# Designing a helical minibinder against an Immunity protein 63 domain

The most distinctive residue of this site is a tryptophan on one of the target's strands, set among acidic side chains and next to a helical face bearing tyrosines and arginines. The target is an Immunity protein 63 domain-containing protein from Alphaproteobacteria, possibly just one domain of it. All structures and binding changes here come from computer predictions, not lab measurements.

Target sequence: MTPSQQQKLLDDLHGEIARCASLIDAPSDMLPGVAKSVDGTWISLGWHDADDGGDEAGWYLSLMRNEDGHDWELAEVLANSPDYLLYVLLDEMTAKLAKADPKAGDQRIAWFAAQEALLGRLNPVWRDRTAARHAQALMT

Starting binder, 92 residues: MSERERRLRRFRRSLERAADEIFEEAKELLRRNLRGLPREIQEDVLRVVIRREFHGLVSPGDVSDEEFEILREVFRALQKRRRRLVREESER

Structure prediction before any mutation:
Amino acid sequence: MTPSQQQKLLDDLHGEIARCASLIDAPSDMLPGVAKSVDGTWISLGWHDADDGGDEAGWYLSLMRNEDGHDWELAEVLANSPDYLLYVLLDEMTAKLAKADPKAGDQRIAWFAAQEALLGRLNPVWRDRTAARHAQALMT
Amino acid sequence: MSERERRLRRFRRSLERAADEIFEEAKELLRRNLRGLPREIQEDVLRVVIRREFHGLVSPGDVSDEEFEILREVFRALQKRRRRLVREESER
């Protein structure tokens, strides 16, 4: 993958994220950056060799977060299959929006329902993933 | 072996024990609460739960660079175990 191809892939991904954020009225300060920043979230692209855990060699997208000087990898996916990375990002974004909703109050059930509704506007599969996680959390 | 090396070994062992506990909880979650769901959903729910539990073990501001590298190593190993778990349970 050439540098020009890499940049196009990242630009297209950031464009899709911005489109999704627009559909749920998320503020621009929730969007990931194009480069590492202190206490920030960004997306990087890099080559990974195959490993003995079954991961194939290839170009990978990483959703990164810096916390107190250390870089956490929140999600890692093959560059041609970004769905899980998008899900992790939008799941977190919709959770923040749901907790900020004054109609939900301080109730976990209401926050869960609001978040699921926001995800449903974007992708019903993403909504169903989060609904399964929420159903498990309510059984504890 | 230096005192620093001894502290890093203890740190790693403590994280590995915590990761084992997280893995056992993930196994129970899969068998009790995610049973019958599509494999892709099982994997994604477990990936999120395991990440949140593991990242909750240690504040990033409380560790050295060497300790943080150990965190990353243990976490990657834990995620490999999670992938094997989902594959093996789908074959039952």

The binder's second helix lies against target Y84, Y87, R129 and R133. Its third helix and the preceding loop cover target H70 and W72, while its first helix reaches target Q136. Mutations are always in the binder, and each variant is built on and compared with the current lead, the best design so far.

## The tryptophan patch and the helical face

The L29->H plus L71->F variant should bind less tightly than the starting design. Originally, binder L29 rests against target Q136 and binder L71 against target W72. The variant cannot be placed reliably, and this pair alone cannot tell us which change is responsible.

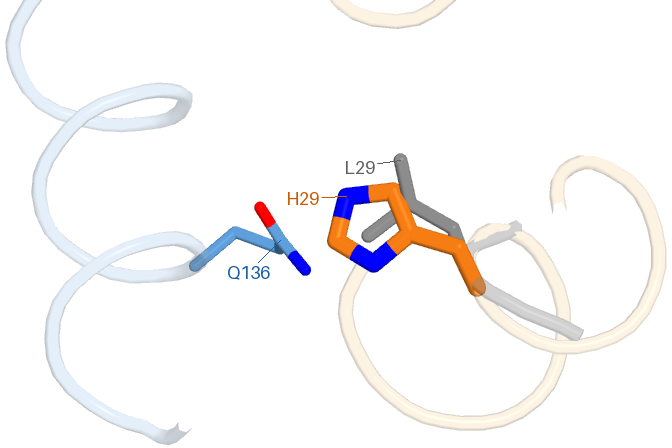
L29->H near target Q136, overlaid on the earlier pose, with the old side chain gray, the new one orange and target residues blue. Only one of the repeated predictions is pictured each time, with dashes for its possible hydrogen bonds; some don't hold up in repeat predictions, and the text doesn't count them.

With only L71->F included, the binder is predicted to outbind the starting design. The phenylalanine keeps the contact with target W72, plausibly offering the indole a broader surface. Binder V58 now meets that tryptophan too, and binder G61 gains a backbone hydrogen bond to target D68. This becomes the current lead, and points to L29->H as the earlier liability.

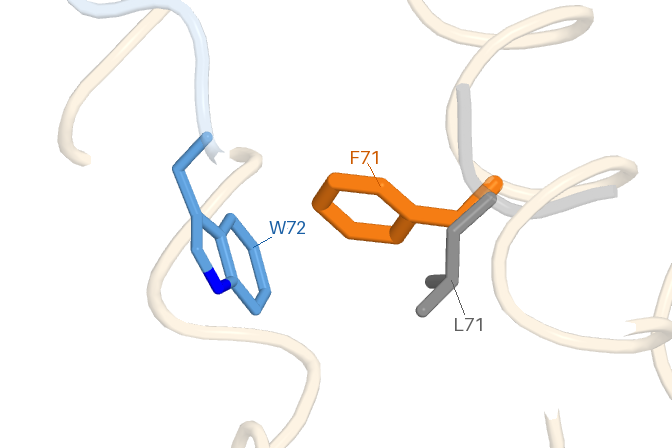
L71->F beside target W72.

If the binder takes on N33->A and D44->Y, its engagement will likely be severely impaired. In the lead, binder N33 touches target Q136, while binder D44 lies against target Y84 and forms a salt bridge with target R129. No dependable complex emerges. Trading that charge for a bulky ring is a plausible cause, though the alanine may contribute.

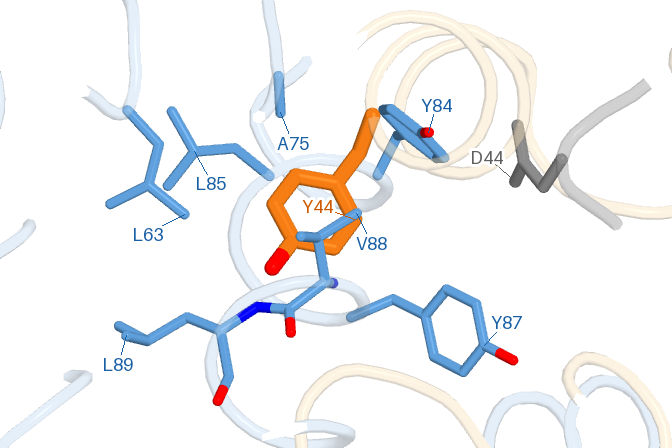
D44->Y overlaid on the earlier pose, near target Y84, Y87 and V88.

Variant L34->M plus H55->K comes out as a predicted loss in affinity. Binder L34 only grazes target A132, and methionine finds no lasting contact. The lysine keeps histidine's contact with target W72 and pairs with target E67, but approaches the similarly charged target R65. Binder V58 leaves the tryptophan and binder P60 loses its backbone hydrogen bond to target H70, so the new salt bridge may come at the loop's expense.

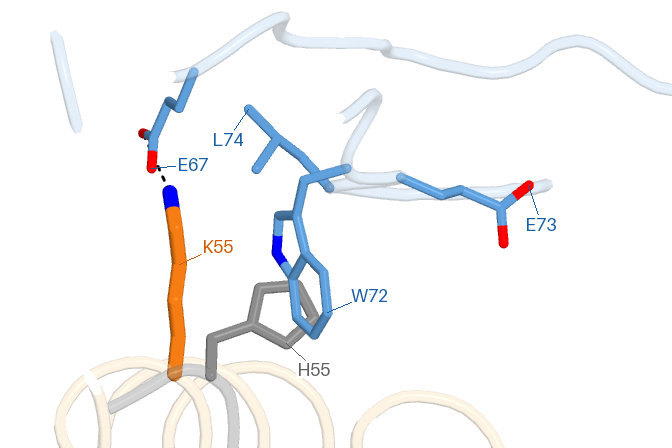
H55->K among target E67, W72, E73 and L74.

## The loop, the third helix and their neighbors

The P60->Y plus F68->M variant should bind far less tightly than the current lead. Binder P60 sits against target E67, D68 and W72, and binder F68 covers target H70, D71 and W72. Both become more flexible, which might loosen the grip on the tryptophan, but the modelled placement is too uncertain to check.

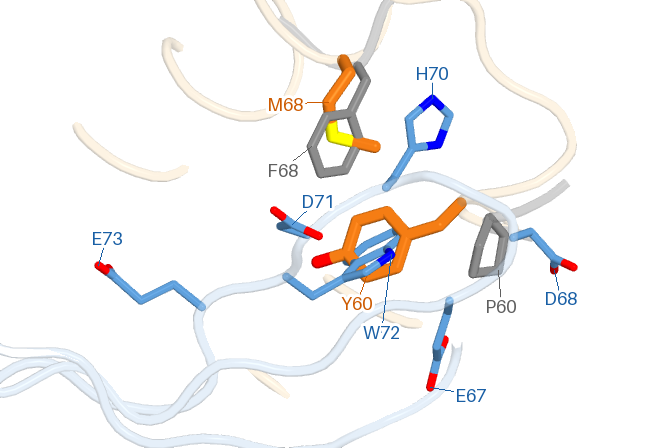
P60->Y and F68->M overlaid on the earlier pose, around target E67, H70 and W72.

With R47->M and F68->Y included, the binder is expected to fall well short of the current lead. Binder R47 lies on target Y84 and hydrogen-bonds to the backbone of target E76, a bond methionine cannot donate. Tyrosine adds a hydroxyl near target H70. With no trustworthy arrangement to inspect, either could be at fault.

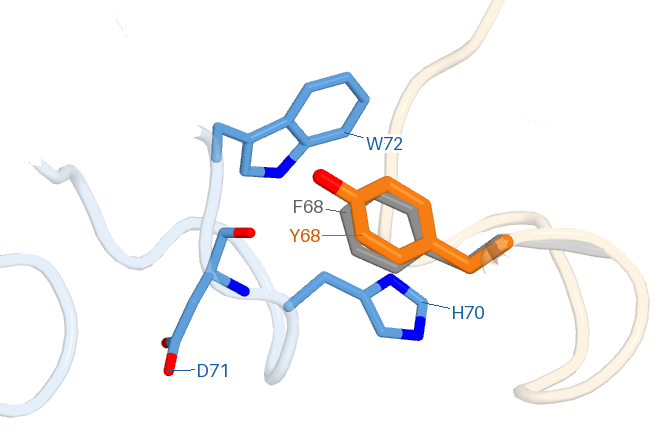
F68->Y overlaid on the earlier pose, beside target H70, D71 and W72.

If the binder takes on R72->N, its engagement will likely be badly impaired. Binder R72 has no persistent partner on the target, yet the variant loses any well-defined docking. The contacts do not explain this.

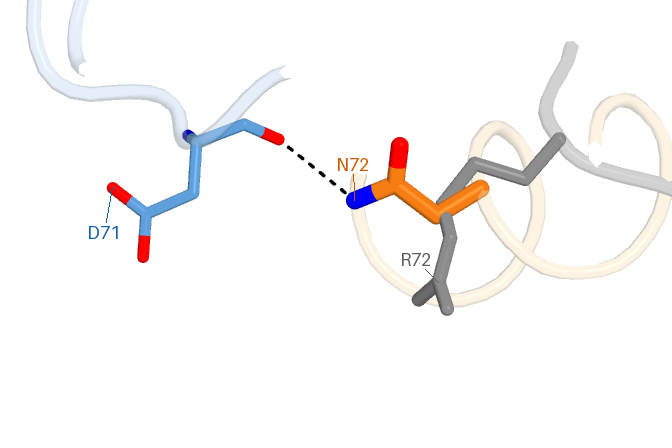
R72->N near target D71.

Variant V48->R plus S64->A gives a large predicted loss in affinity. Binder V48 nestles among target Y84, Y87 and R133, whereas binder S64 only brushes target H70. A long, positive side chain beside a target arginine is the likelier problem, though the changes are not separated and the variant's position is unresolved.

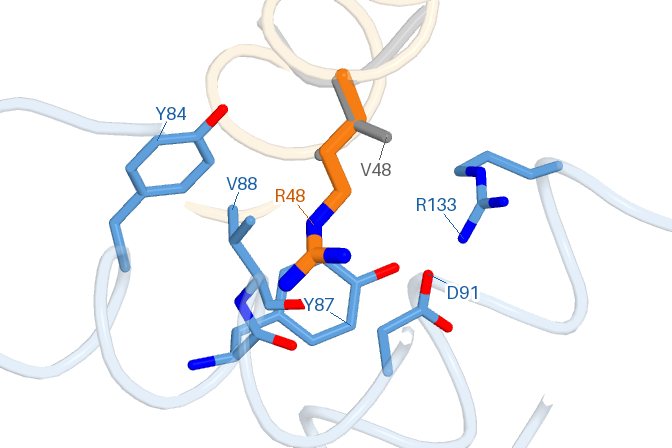
V48->R overlaid on the earlier pose, among target Y84, Y87, V88, D91 and R133.

The F68->V variant should bind much more weakly than the current lead. It has no convincing bound arrangement. In this sequence context, the small, branched valine apparently cannot replace the ring that spans target H70, D71 and W72.

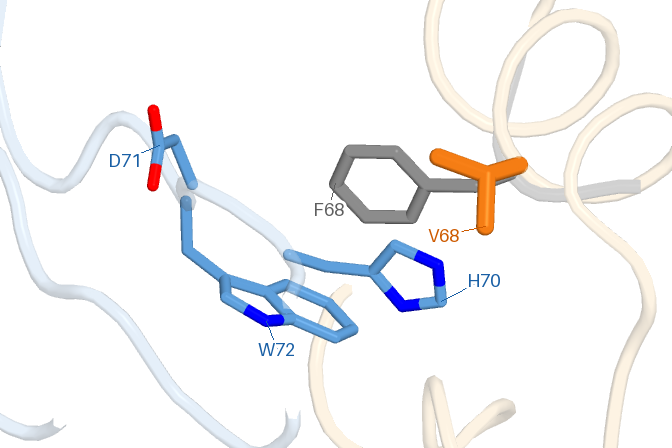
F68->V overlaid on the earlier pose, beside target H70, D71 and W72.

With N33->G and F68->I included, the binder is predicted to trail the current lead by a wide margin. Isoleucine removes the same ring, while glycine gives up the side chain touching target Q136 and may loosen the first helix. The prediction settles on no clear complex, so blame stays shared.

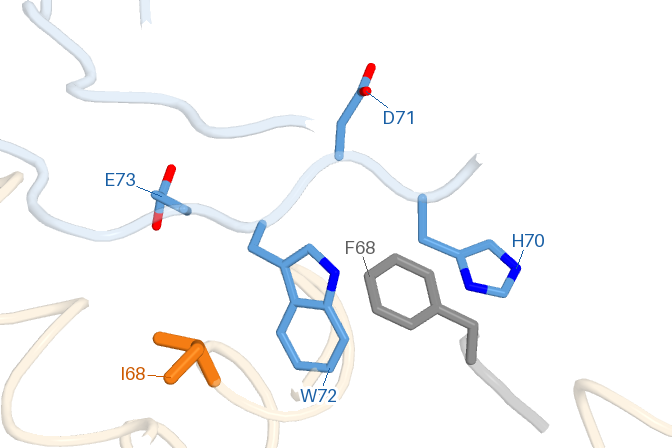
F68->I overlaid on the earlier pose, near target H70, D71, W72 and E73.

## The arginine face and the strand

If the binder takes on D44->S and R83->K, its engagement will likely be sharply reduced. Serine hydrogen-bonds to target R129 and touches target Y87, but loses the salt bridge and the target Y84 contact. Lysine keeps the pairing with target D55 but drops a hydrogen bond to the backbone of target G53. Binder R47 and V58 also lose interactions. Both variants lacking binder D44 fare badly, suggesting that its charge matters, although neither isolates it.

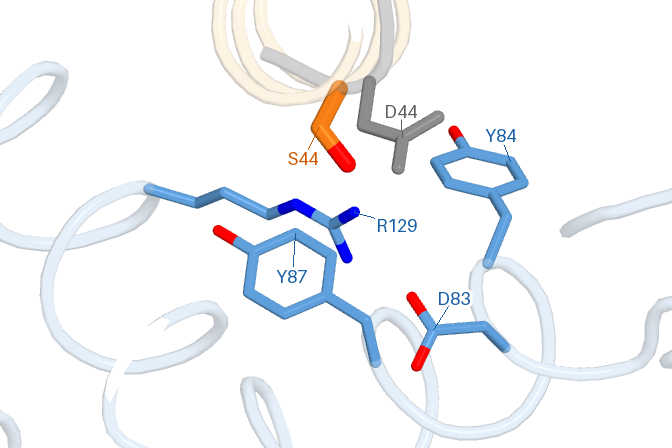
D44->S among target D83, Y84, Y87 and R129.

Variant E40->N plus R84->K brings a predicted gain in affinity. Neither original residue holds a steady contact. Afterwards, binder N40 just reaches target R129, while binder K84 still has no partner. So little contact hardly explains the improvement, and neither mutation can claim it alone. Both enter the current lead.

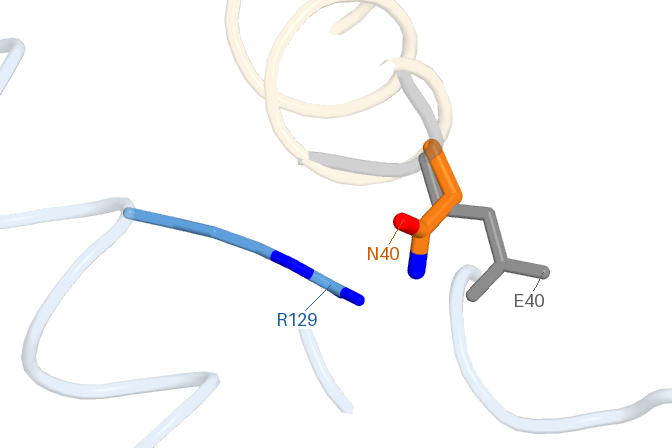
E40->N near target R129.

The R47->F plus F68->H variant should bind far less tightly than the current lead. Phenylalanine cannot make arginine's hydrogen bond to the backbone of target E76, and histidine puts a smaller, more polar ring against target H70 and W72. Either might matter, as no reliable placement is found.

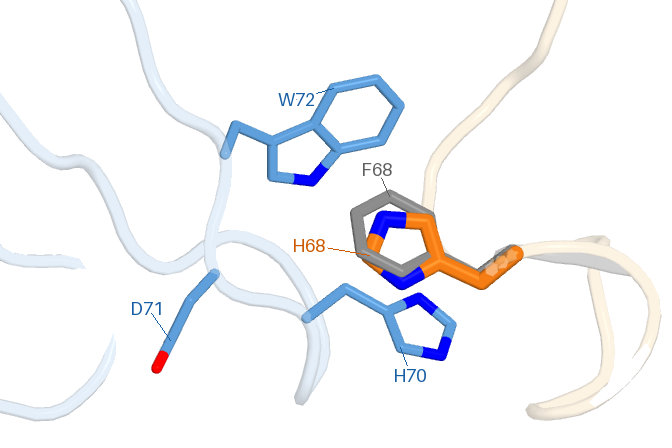
F68->H overlaid on the earlier pose, beside target H70, D71 and W72.

With V45->L and V49->L included, the binder is expected to underperform the current lead badly. These valines lie against target R129 and R133, respectively. Leucine is also hydrophobic but reaches farther, so crowding is a reasonable guess, though the variant's docking is too doubtful to confirm it.

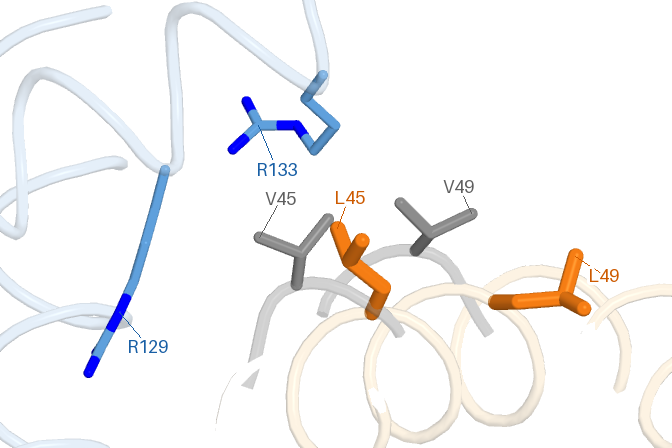
V45->L and V49->L near target R129 and R133.

If the binder takes on F68->Y and R83->N, its engagement will likely be greatly weakened. Asparagine cannot keep the salt bridge from binder R83 to target D55, and tyrosine again adds polarity beside target H70 and W72. The complex is left ill-defined. Both tyrosine-68 variants do poorly, but each carries another mutation.

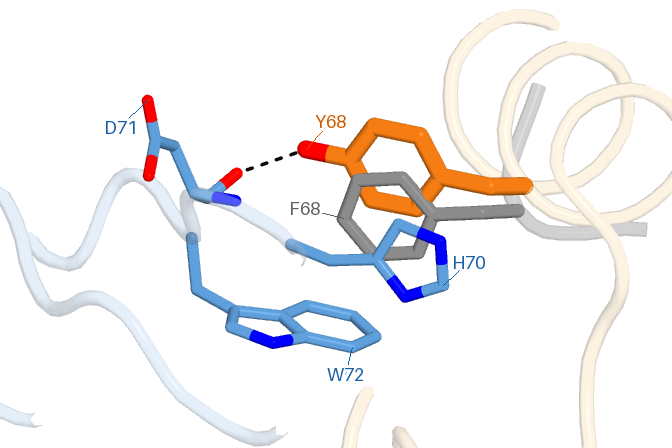
F68->Y beside target H70, D71 and W72.

Variant F68->V plus R72->N delivers a large predicted gain in affinity. The binder shifts on the target. Valine keeps contact with target H70 and W72 but releases target D71. Where arginine had no steady partner, binder N72 hydrogen-bonds to the backbone of target D71 and E73 and lies against target W72 and E73. Binder L34 and L37 replace binder L29 at target Q136, and binder N40 settles against target R129.

Each mutation alone was strongly unfavorable. Perhaps the smaller valine lets the helix sit where asparagine can reach the strand, although the background now also contains E40->N and R84->K. The pair joins the current lead.

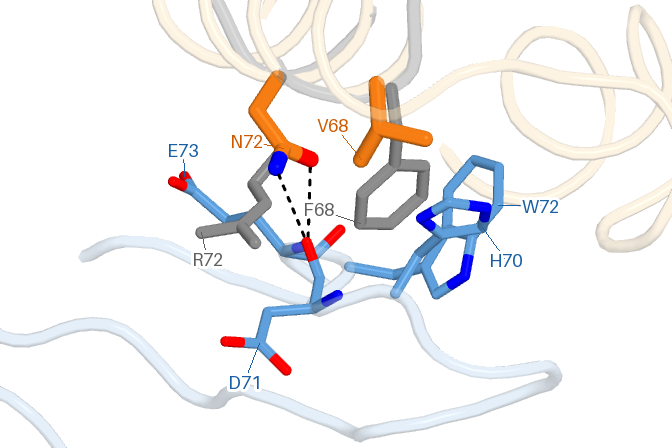
F68->V and R72->N along target H70 to E73, with the old binder overlaid on the new pose.

## The rim and the strand backbone

The L29->F variant should bind about as well as the current lead. In the shifted pose, binder L29 has no regular partner. Phenylalanine reaches target T140, while binder N72 stops packing against target E73. The added peripheral contact brings no apparent benefit and is not kept.

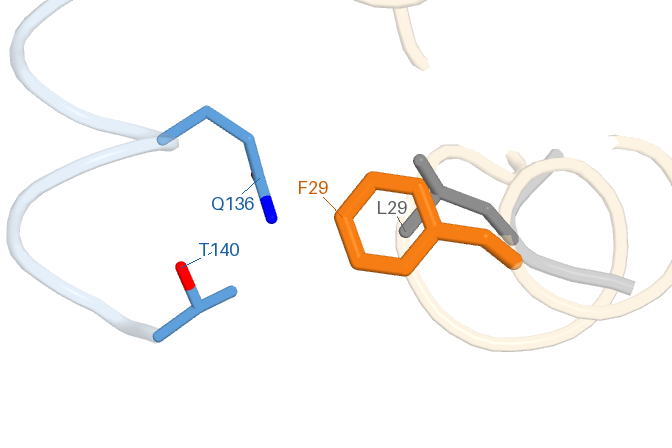
L29->F near target Q136 and T140.

With D65->A included, the binder is predicted to track the current lead closely. The hydrogen bond to target H70 dwindles to a faint touch, and binder N72 again loses packing on target E73. Salt bridges from binder K80 and R83 to target D51 and D55, respectively, may compensate. The lead retains its aspartate.

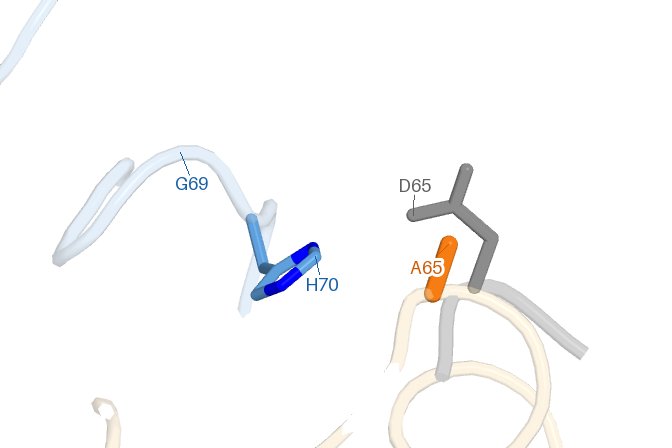
D65->A near target G69 and H70.

If the binder takes on V58->L and N72->L, its engagement will likely be heavily impaired. Binder V58 rests on target W72, where leucine adds bulk. At binder position 72, leucine has no amide to hydrogen-bond with the target backbone. That is an appealing explanation, but the mutations come together and yield no credible docking.

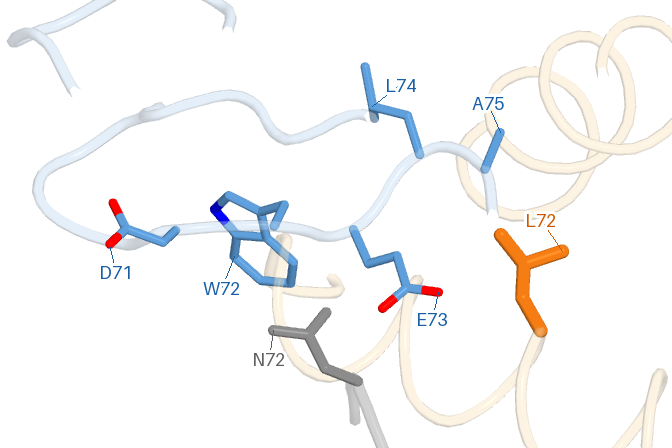
N72->L overlaid on the earlier pose, along target D71 to A75.

## What this target wants from a binder

The best design carries E40->N, F68->V, L71->F, R72->N and R84->K. It is predicted to bind far better than the start, with a confidently modelled interface.

Final sequence: MSERERRLRRFRRSLERAADEIFEEAKELLRRNLRGLPRNIQEDVLRVVIRREFHGLVSPGDVSDEEVEIFNEVFRALQKRRRKLVREESER

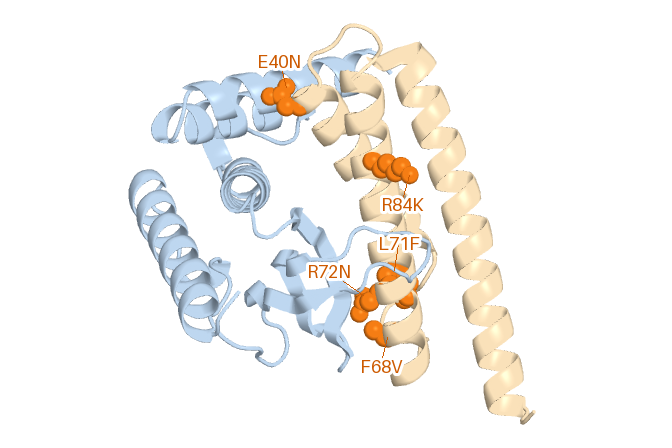
The final complex, with the target pale blue, the binder pale orange and side chains that differ from the start as orange spheres.

The predictions favor surrounding target W72 with nonpolar side chains: binder V58, P60, V68 and an aromatic F71. They also favor hydrogen bonds to the strand's backbone, made by binder N72, H55 and R51. Keep binder V68 and N72 together, since either alone was costly in an earlier background. Farther along, binder R76 and R83 pair with target E73 and E76, respectively.

On the helical face, the models favor an acidic binder D44 against target R129, compact valines at binder positions 45 and 48 against target R133, and binder R47 hydrogen-bonding to target Y84. These preferences are less certain because they rest on paired mutations. Binder positions 29 and 65 tolerate phenylalanine and alanine, respectively, in the final pose.

The predictions argue against enlarging the second helix's valines, removing the charge at binder position 44, disturbing the loop over the tryptophan, or making binder position 72 hydrophobic.